A minibinder against a PhoU domain-containing protein

The target is a PhoU domain-containing protein from Vulcanisaeta, and the sequence considered here may represent a single domain of it. Its binding site is a helical surface, rich in aliphatic side chains and interspersed with aromatic and charged ones.

Target sequence: MCCKLSELSIVESIIDLGLNSADILREAAMAFINGDVEDAMEVLDRRVTMRSKSLEVIKSIYGSSLHVDVGGRLMMIVESIRRISEYSYDIAEITLDTYG

Starting minibinder, 93 residues: KKKKKKKKKKKILAEYLIEAAEDLKEAFIKIADYFDNGDDEEEFKKIIKEIKKTIDEYIDNLGNVLDPDDPLAKALLKALNALKELLEELLKN

Computed backbone of the complex, before any changes:
């Protein structure tokens, strides 16, 4: 029972991370389409918070009593989410270089 | 004029990326619904597979028409591939 509550908290954190990465990606792509330098800068401003949240989720996985197979699967998901956000920042930087 | 043609192709790719991002957001909303409501795991995986198929089509359609040395084209395609990899991880059990 306590293990399931711990798993639910980690899953909710991963869902939140994924929703944030989707918003960041959409906003980066929209900033490029619109040539909107201010929106591109706002995307980049989110890097610190997103990286901090990702680290906290990773720490939660390591600190849990999850079986190593489950923990490894969750780590792969978090890494993919992180990469989505990092490529979004690349798009935003290119937007600044193109329109700034 | 030359930049305008290149911007049109990049704009189309970015529009696909926006649609892929909206699909990703929908995927995570469905994951949350699955854990909150105990929805059918098979229905959840069906939705993820459909999104992944759509992303595969975006990658195939645009990978042939983009300059592979263009930094923006690289970043957009890398983002789509990362989305595909994430969806693949969600389908594993």
């Amino acid at each position: 029972m306590c293990c399931k509550l711990s798993e639910l908290s980690i899953v909710e954190s991963i869902i939140d991370l994924g929703l944030n990465s989707a918003d960041i990606l959409r906003e980066a792509a929209m900033a490029f389409i619109n040539g909107d330098v201010e929106d591109a800068m706002e995307v980049l401003d989110r890097r610190v918070t997103m990286r901090s949240k990702s680290l906290e989720v990773i720490k939660s996985i390591y600190g849990s009593s999850l079986h190593v197979d489950v923990g490894g699967r969750l780590m792969m998901i978090v890494e993919s989410i992180r990469r989505i956000s990092e490529y979004s920042y690349d798009i935003a930087e290119i937007t600044l270089d193109t329109y700034g | 004029k030359k930049k305008k043609k290149k911007k049109k192709k990049k704009k189309i790719l970015a529009e696909y990326l926006i649609e892929a991002a909206e699909d990703l957001k929908e995927a995570f909303i469905k994951i949350a619904d699955y854990f909150d409501n105990g929805d059918d795991e098979e229905e959840f995986k069906k939705i993820i597979k459909e999104i992944k198929k759509t992303i595969d089509e975006y990658i195939d359609n645009l990978g042939n028409v983009l300059d592979p040395d263009d930094p923006l084209a690289k970043a957009l395609l890398k983002a789509l591939n990362a989305l595909k990899e994430l969806l693949e991880e969600l389908l594993k059990n």

The binder meets the site with its first and third helices. The first runs from target F32 and I33, past L25 and A22, to I15 and V11. The third follows the target from I94 and I91, across Y87 and I84, to M76. All structures and binding outcomes described here are computed rather than measured. Each variant is made from the running best, initially the starting design, and is compared with it.

Put simply, K78R with L83K is predicted to make the binder hold the target far less tightly. In the binder's third helix, K78 originally rests on target Y87, and L83 on target L25 and I84. The variant cannot be placed reliably on the target. Burying a charge at position 83 is a plausible cause, although the mutations are not tested separately. Neither is kept.

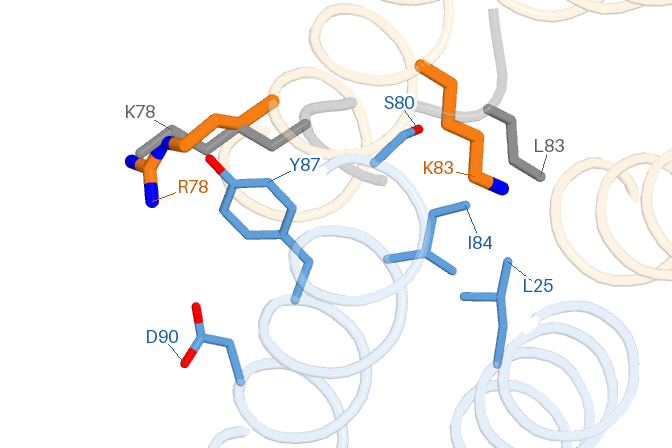
L83K and K78R near target L25, I84 and Y87, with old side chains gray, new ones orange and target residues blue. Throughout, dashed lines are the polar contacts of just the one model drawn; the text follows the consensus of the predictions, so the two can differ.

The A14G variant is about as good a binder as the running best in the prediction. Binder A14, in the first helix, lies against target I33, whereas glycine only grazes A29 and I33. The methyl group appears to contribute little, but with nothing gained, alanine stays.

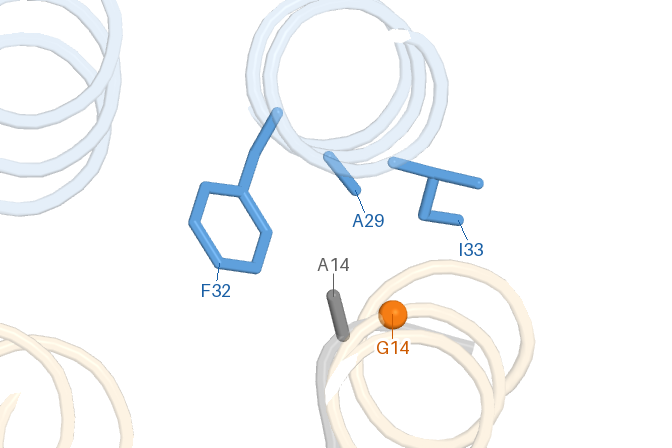
A14G beside target A29, F32 and I33.

Think of L17P, L90I and K92R together as a large downgrade to predicted binding. Proline gives up most of the packing of binder L17 on target L25, position 90 remains marginal to target I77, and position 92 loses its backbone hydrogen bond to target R73. Proline, which lacks the amide hydrogen needed within a helix, is the likeliest culprit, though it is not isolated. The set is dropped.

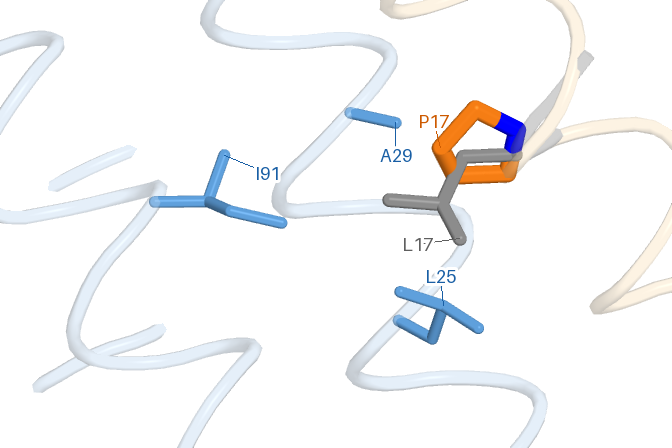
L17P near target L25, A29 and I91.

In short, E89I leaves the modelled grip on the target much as before. Near the end of the third helix, isoleucine keeps the glutamate's contact with target M76 and adds I77. Losses elsewhere, including binder L76 against target I91, may offset this gain, and the mutation is not adopted.

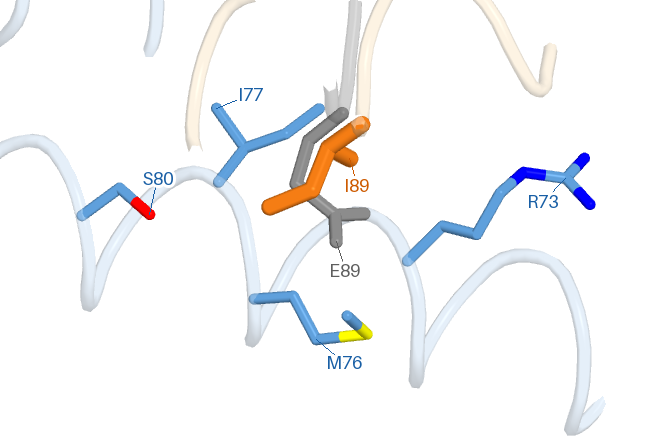
E89I with target R73, M76, I77 and S80.

Against this target, the L86I variant is a better predicted binder than the running best. In the third helix, leucine touches target I77, S80, I81 and I84, while isoleucine retains only S80 and I81, so the local contacts do not explain the gain. The β-branched side chain may seat the helices differently: binder L17, L24 and P71 now reach target I91, I84 and I94, respectively, though other contacts lapse. L86I is carried forward.

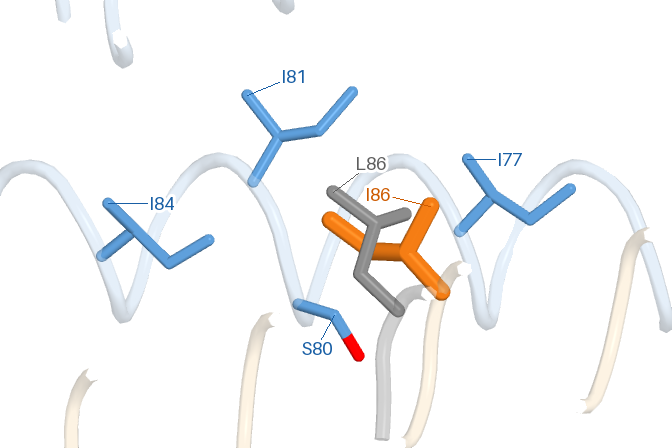
L86I among target I77, S80, I81 and I84.

The combination of L24Y, K92L and N93D amounts to a downgrade in computed binding. In the first helix, tyrosine preserves the leucine's contacts with target A22 and I84 and hydrogen-bonds to S21. At the binder's tail, position 92 loses its backbone hydrogen bond to target R73, while position 93 trades a hydrogen bond with that arginine for a salt bridge. Lost packing elsewhere, on target I91 and I94, may outweigh the new polar contacts. The running best stands.

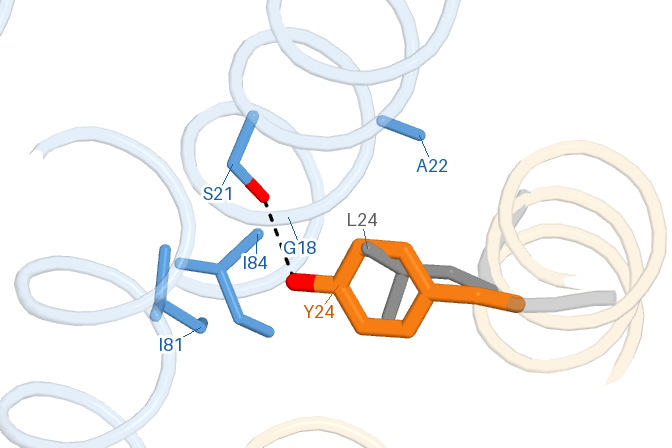
L24Y near target S21, A22 and I84.

Put simply, A21F is expected to make the binder stick far less tightly. Binder A21 sits midway along the first helix against target L25 and R26. Phenylalanine keeps only L25, and the neighboring binder residues L17 and L24 lose packing as well. The ring probably wedges apart helices that need to lie close, and alanine is retained.

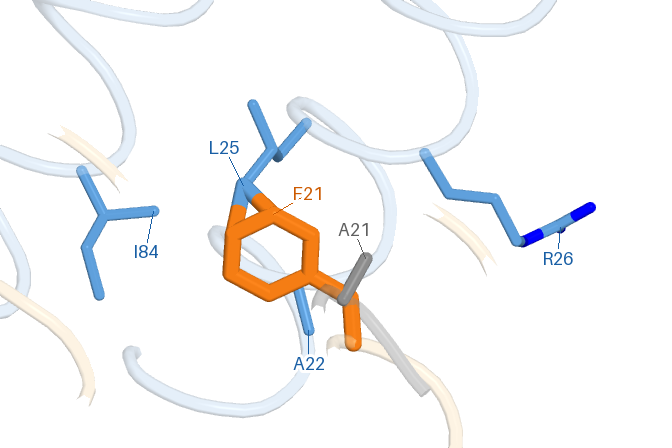
A21F against target A22, L25 and R26.

The variant bearing I18L, E89V and N93D is predicted to bind better than the running best. Binder position 18 keeps target A29 and M30 and exchanges I33 for R26. Valine at 89 replaces the glutamate's polar bonds to target R73 with packing, while still covering M76 and I77, and position 93 loses its hydrogen bond to R73. Nonpolar contact with the arginine stems may help, but no single mutation can be credited. All three are carried forward.

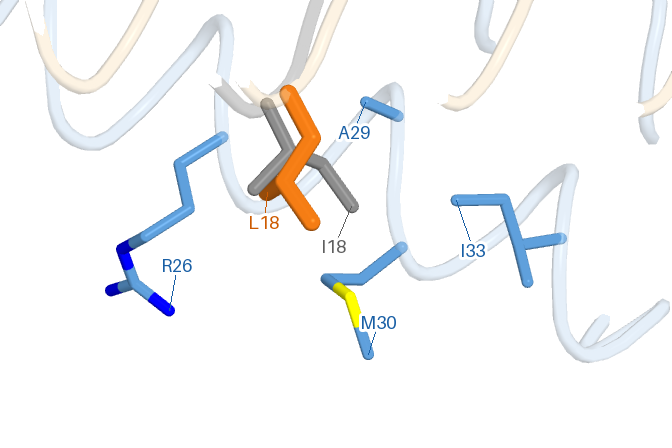
I18L with target R26, A29, M30 and I33.

Think of D36L with A79T as an upgrade to modelled binding. Binder D36, late in the first helix, has no stable partner, and in the starting design it lies near the like charge of target E12. Leucine there packs against target L8, E12 and I15. In the third helix, A79 only brushes target I84 and Y87, whereas threonine reaches L25. Either gain in packing could be responsible, and both mutations join the running best.

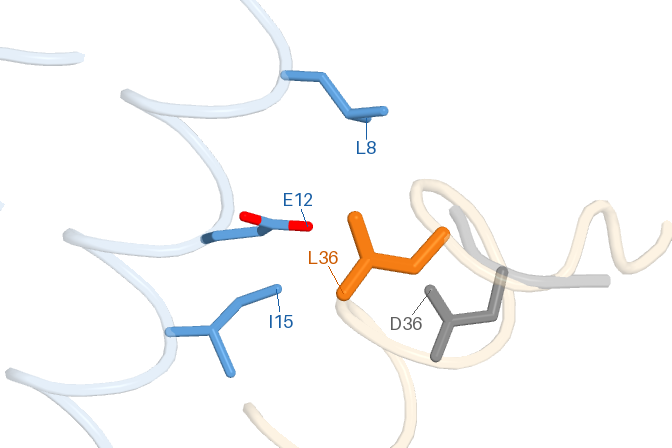
D36L beside target L8, E12 and I15.

In plain terms, A21S is predicted to leave the binder holding on about as before. Serine contacts target L25 and R26 just as alanine does. Set beside the phenylalanine result, this suggests that size matters more than polarity at binder position 21. Alanine stays.

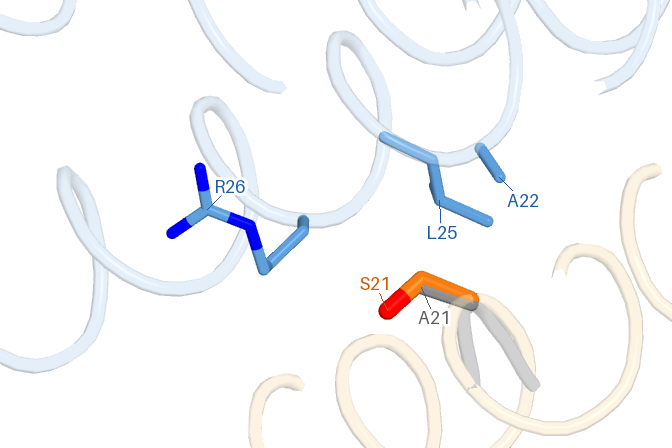
A21S near target A22, L25 and R26.

With F28M, K30Q and E85A, the variant roughly equals the running best in computed binding. Methionine at binder position 28 keeps target G18, L19 and I81 and swaps I77 for I15. Position 30 makes no lasting contact in either form. Alanine at 85 forfeits a hydrogen bond to target S80 and a salt bridge to R83, which suggests that these are worth little or are compensated. None of the mutations is kept.

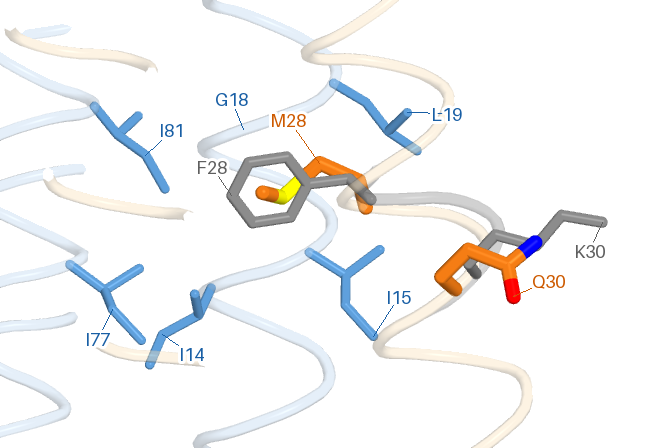
F28M and K30Q, shown with target I15, G18, L19, I77 and I81.

A82D can be regarded as neutral for predicted binding. In the third helix, alanine touches target I84, and aspartate adds hydrogen bonds to S80 and Y87 and a salt bridge to R83. However, binder E85 loses its own bonds to target S80 and R83. One carboxylate seems merely to take over from another, and the mutation is set aside.

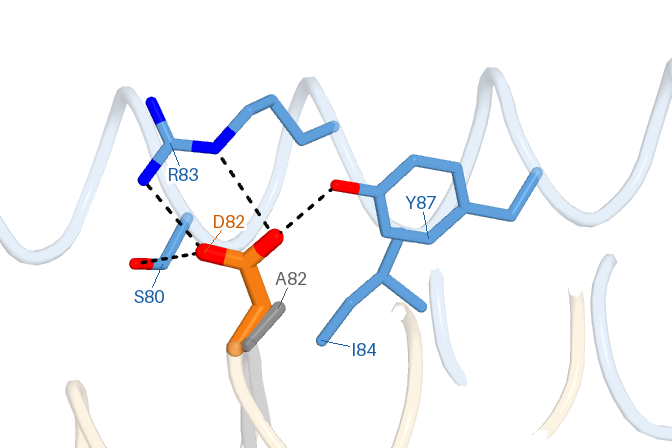
A82D among target S80, R83, I84 and Y87.

Put simply, combining E15Q, A32S and A82D leaves the expected affinity about where it is. In the first helix, position 15 still only skims target I33, and serine at 32 preserves the alanine's contact with target I15. Binder D82 again takes the partners of E85. The running best is unchanged.

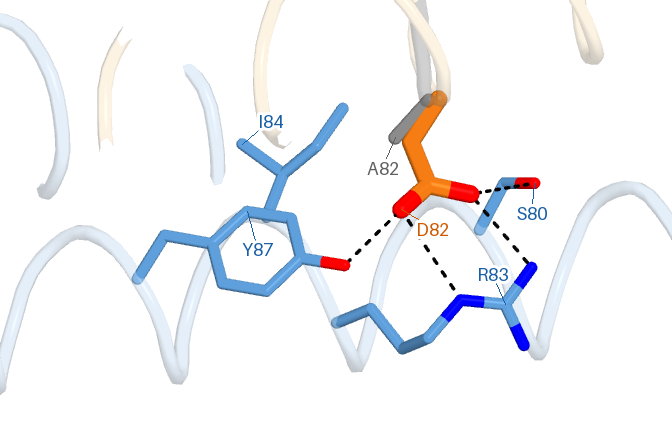
A82D in the combined variant, with target S80, R83, I84 and Y87.

The K10Y, A75F and K92E variant is modelled to bind about as well as the running best. Tyrosine at binder position 10 rests on target F32, as lysine does. Phenylalanine at 75 spreads from target I91 onto Y87, D90 and I94, and glutamate at 92 turns a glancing contact with target R73 into a salt bridge. The contacts do not explain why these additions bring no benefit, and the set is not retained.

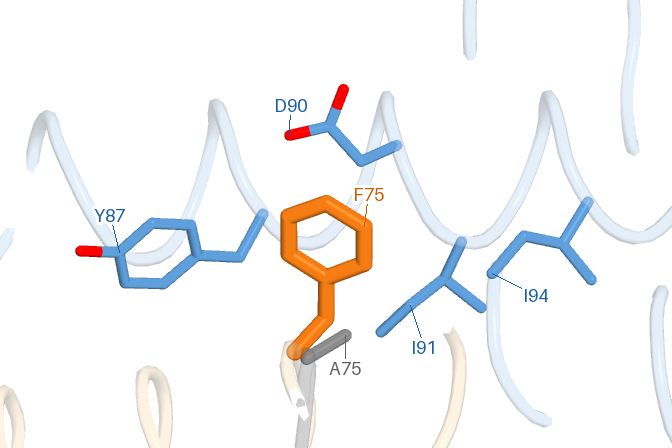
A75F over target Y87, D90, I91 and I94.

Think of F28M alone as a neutral mutation for computed binding. Methionine again trades target I77 for I15, while binder A32 loses its contact with I15. A flexible hydrophobic chain can apparently stand in for the aromatic ring, but phenylalanine remains.

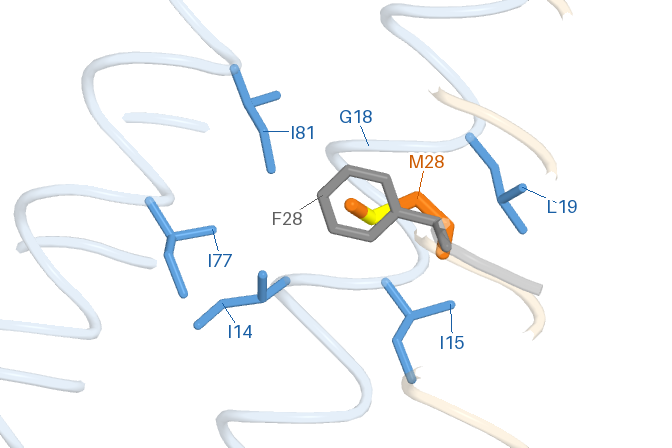
F28M among target I15, G18, L19, I77 and I81.

In short, A21S with K92L is predicted to bind about as tightly as before. Serine again maintains the contacts with target L25 and R26, and leucine in the binder's tail leans on target R73, which the lysine scarcely reaches. Packing so near a chain end may be too mobile to matter. Neither mutation is adopted.

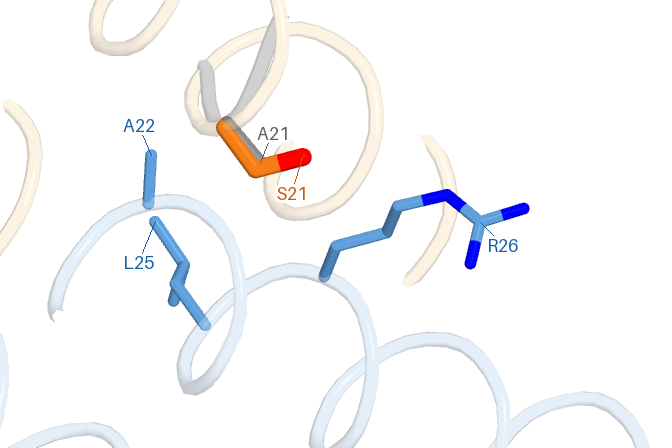
A21S in the paired variant, beside target A22, L25 and R26.

The best design overall carries I18L, D36L, A79T, L86I, E89V and N93D. It is predicted to bind far better than the starting design, and its interface is modelled with confidence.

Final sequence: KKKKKKKKKKKILAEYLLEAAEDLKEAFIKIADYFLNGDDEEEFKKIIKEIKKTIDEYIDNLGNVLDPDDPLAKALLKTLNALKEILEVLLKD

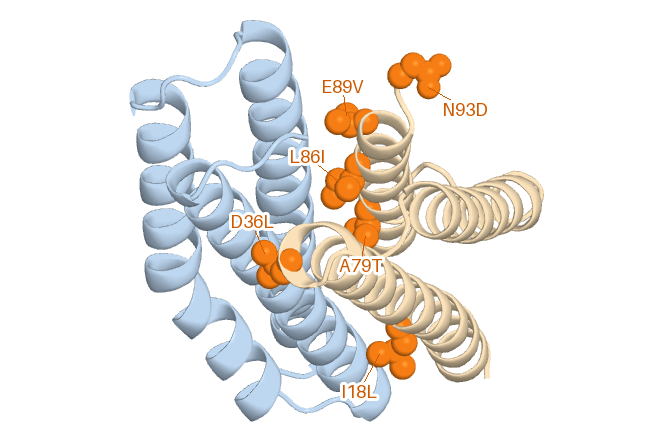
The final complex, with the target pale blue, the binder pale orange and side chains that differ from the start as orange spheres.

For this target, the predictions favor a long, mostly nonpolar face with closely matched side-chain sizes. On the binder's first helix, leucines at 17, 18 and 24 flank a small residue at 21, either alanine or serine, opposite target L25 and R26. Position 28 accepts phenylalanine or methionine over target G18 and L19, and leucine at 36 extends the face to target L8 and I15. On the third helix, isoleucine is preferred to leucine at 86, with threonine at 79 reaching target L25 and valine at 89 covering target M76 and I77. Of the retained mutations, only L86I shows its benefit in isolation.

The predictions disfavor bulk at binder position 21 and, on the weaker evidence of combined mutations, proline at 17, tyrosine at 24 and lysine at 83. Additional hydrogen bonds or salt bridges to target R73, S80, R83 and Y87 bring no predicted gain in the variants that make them.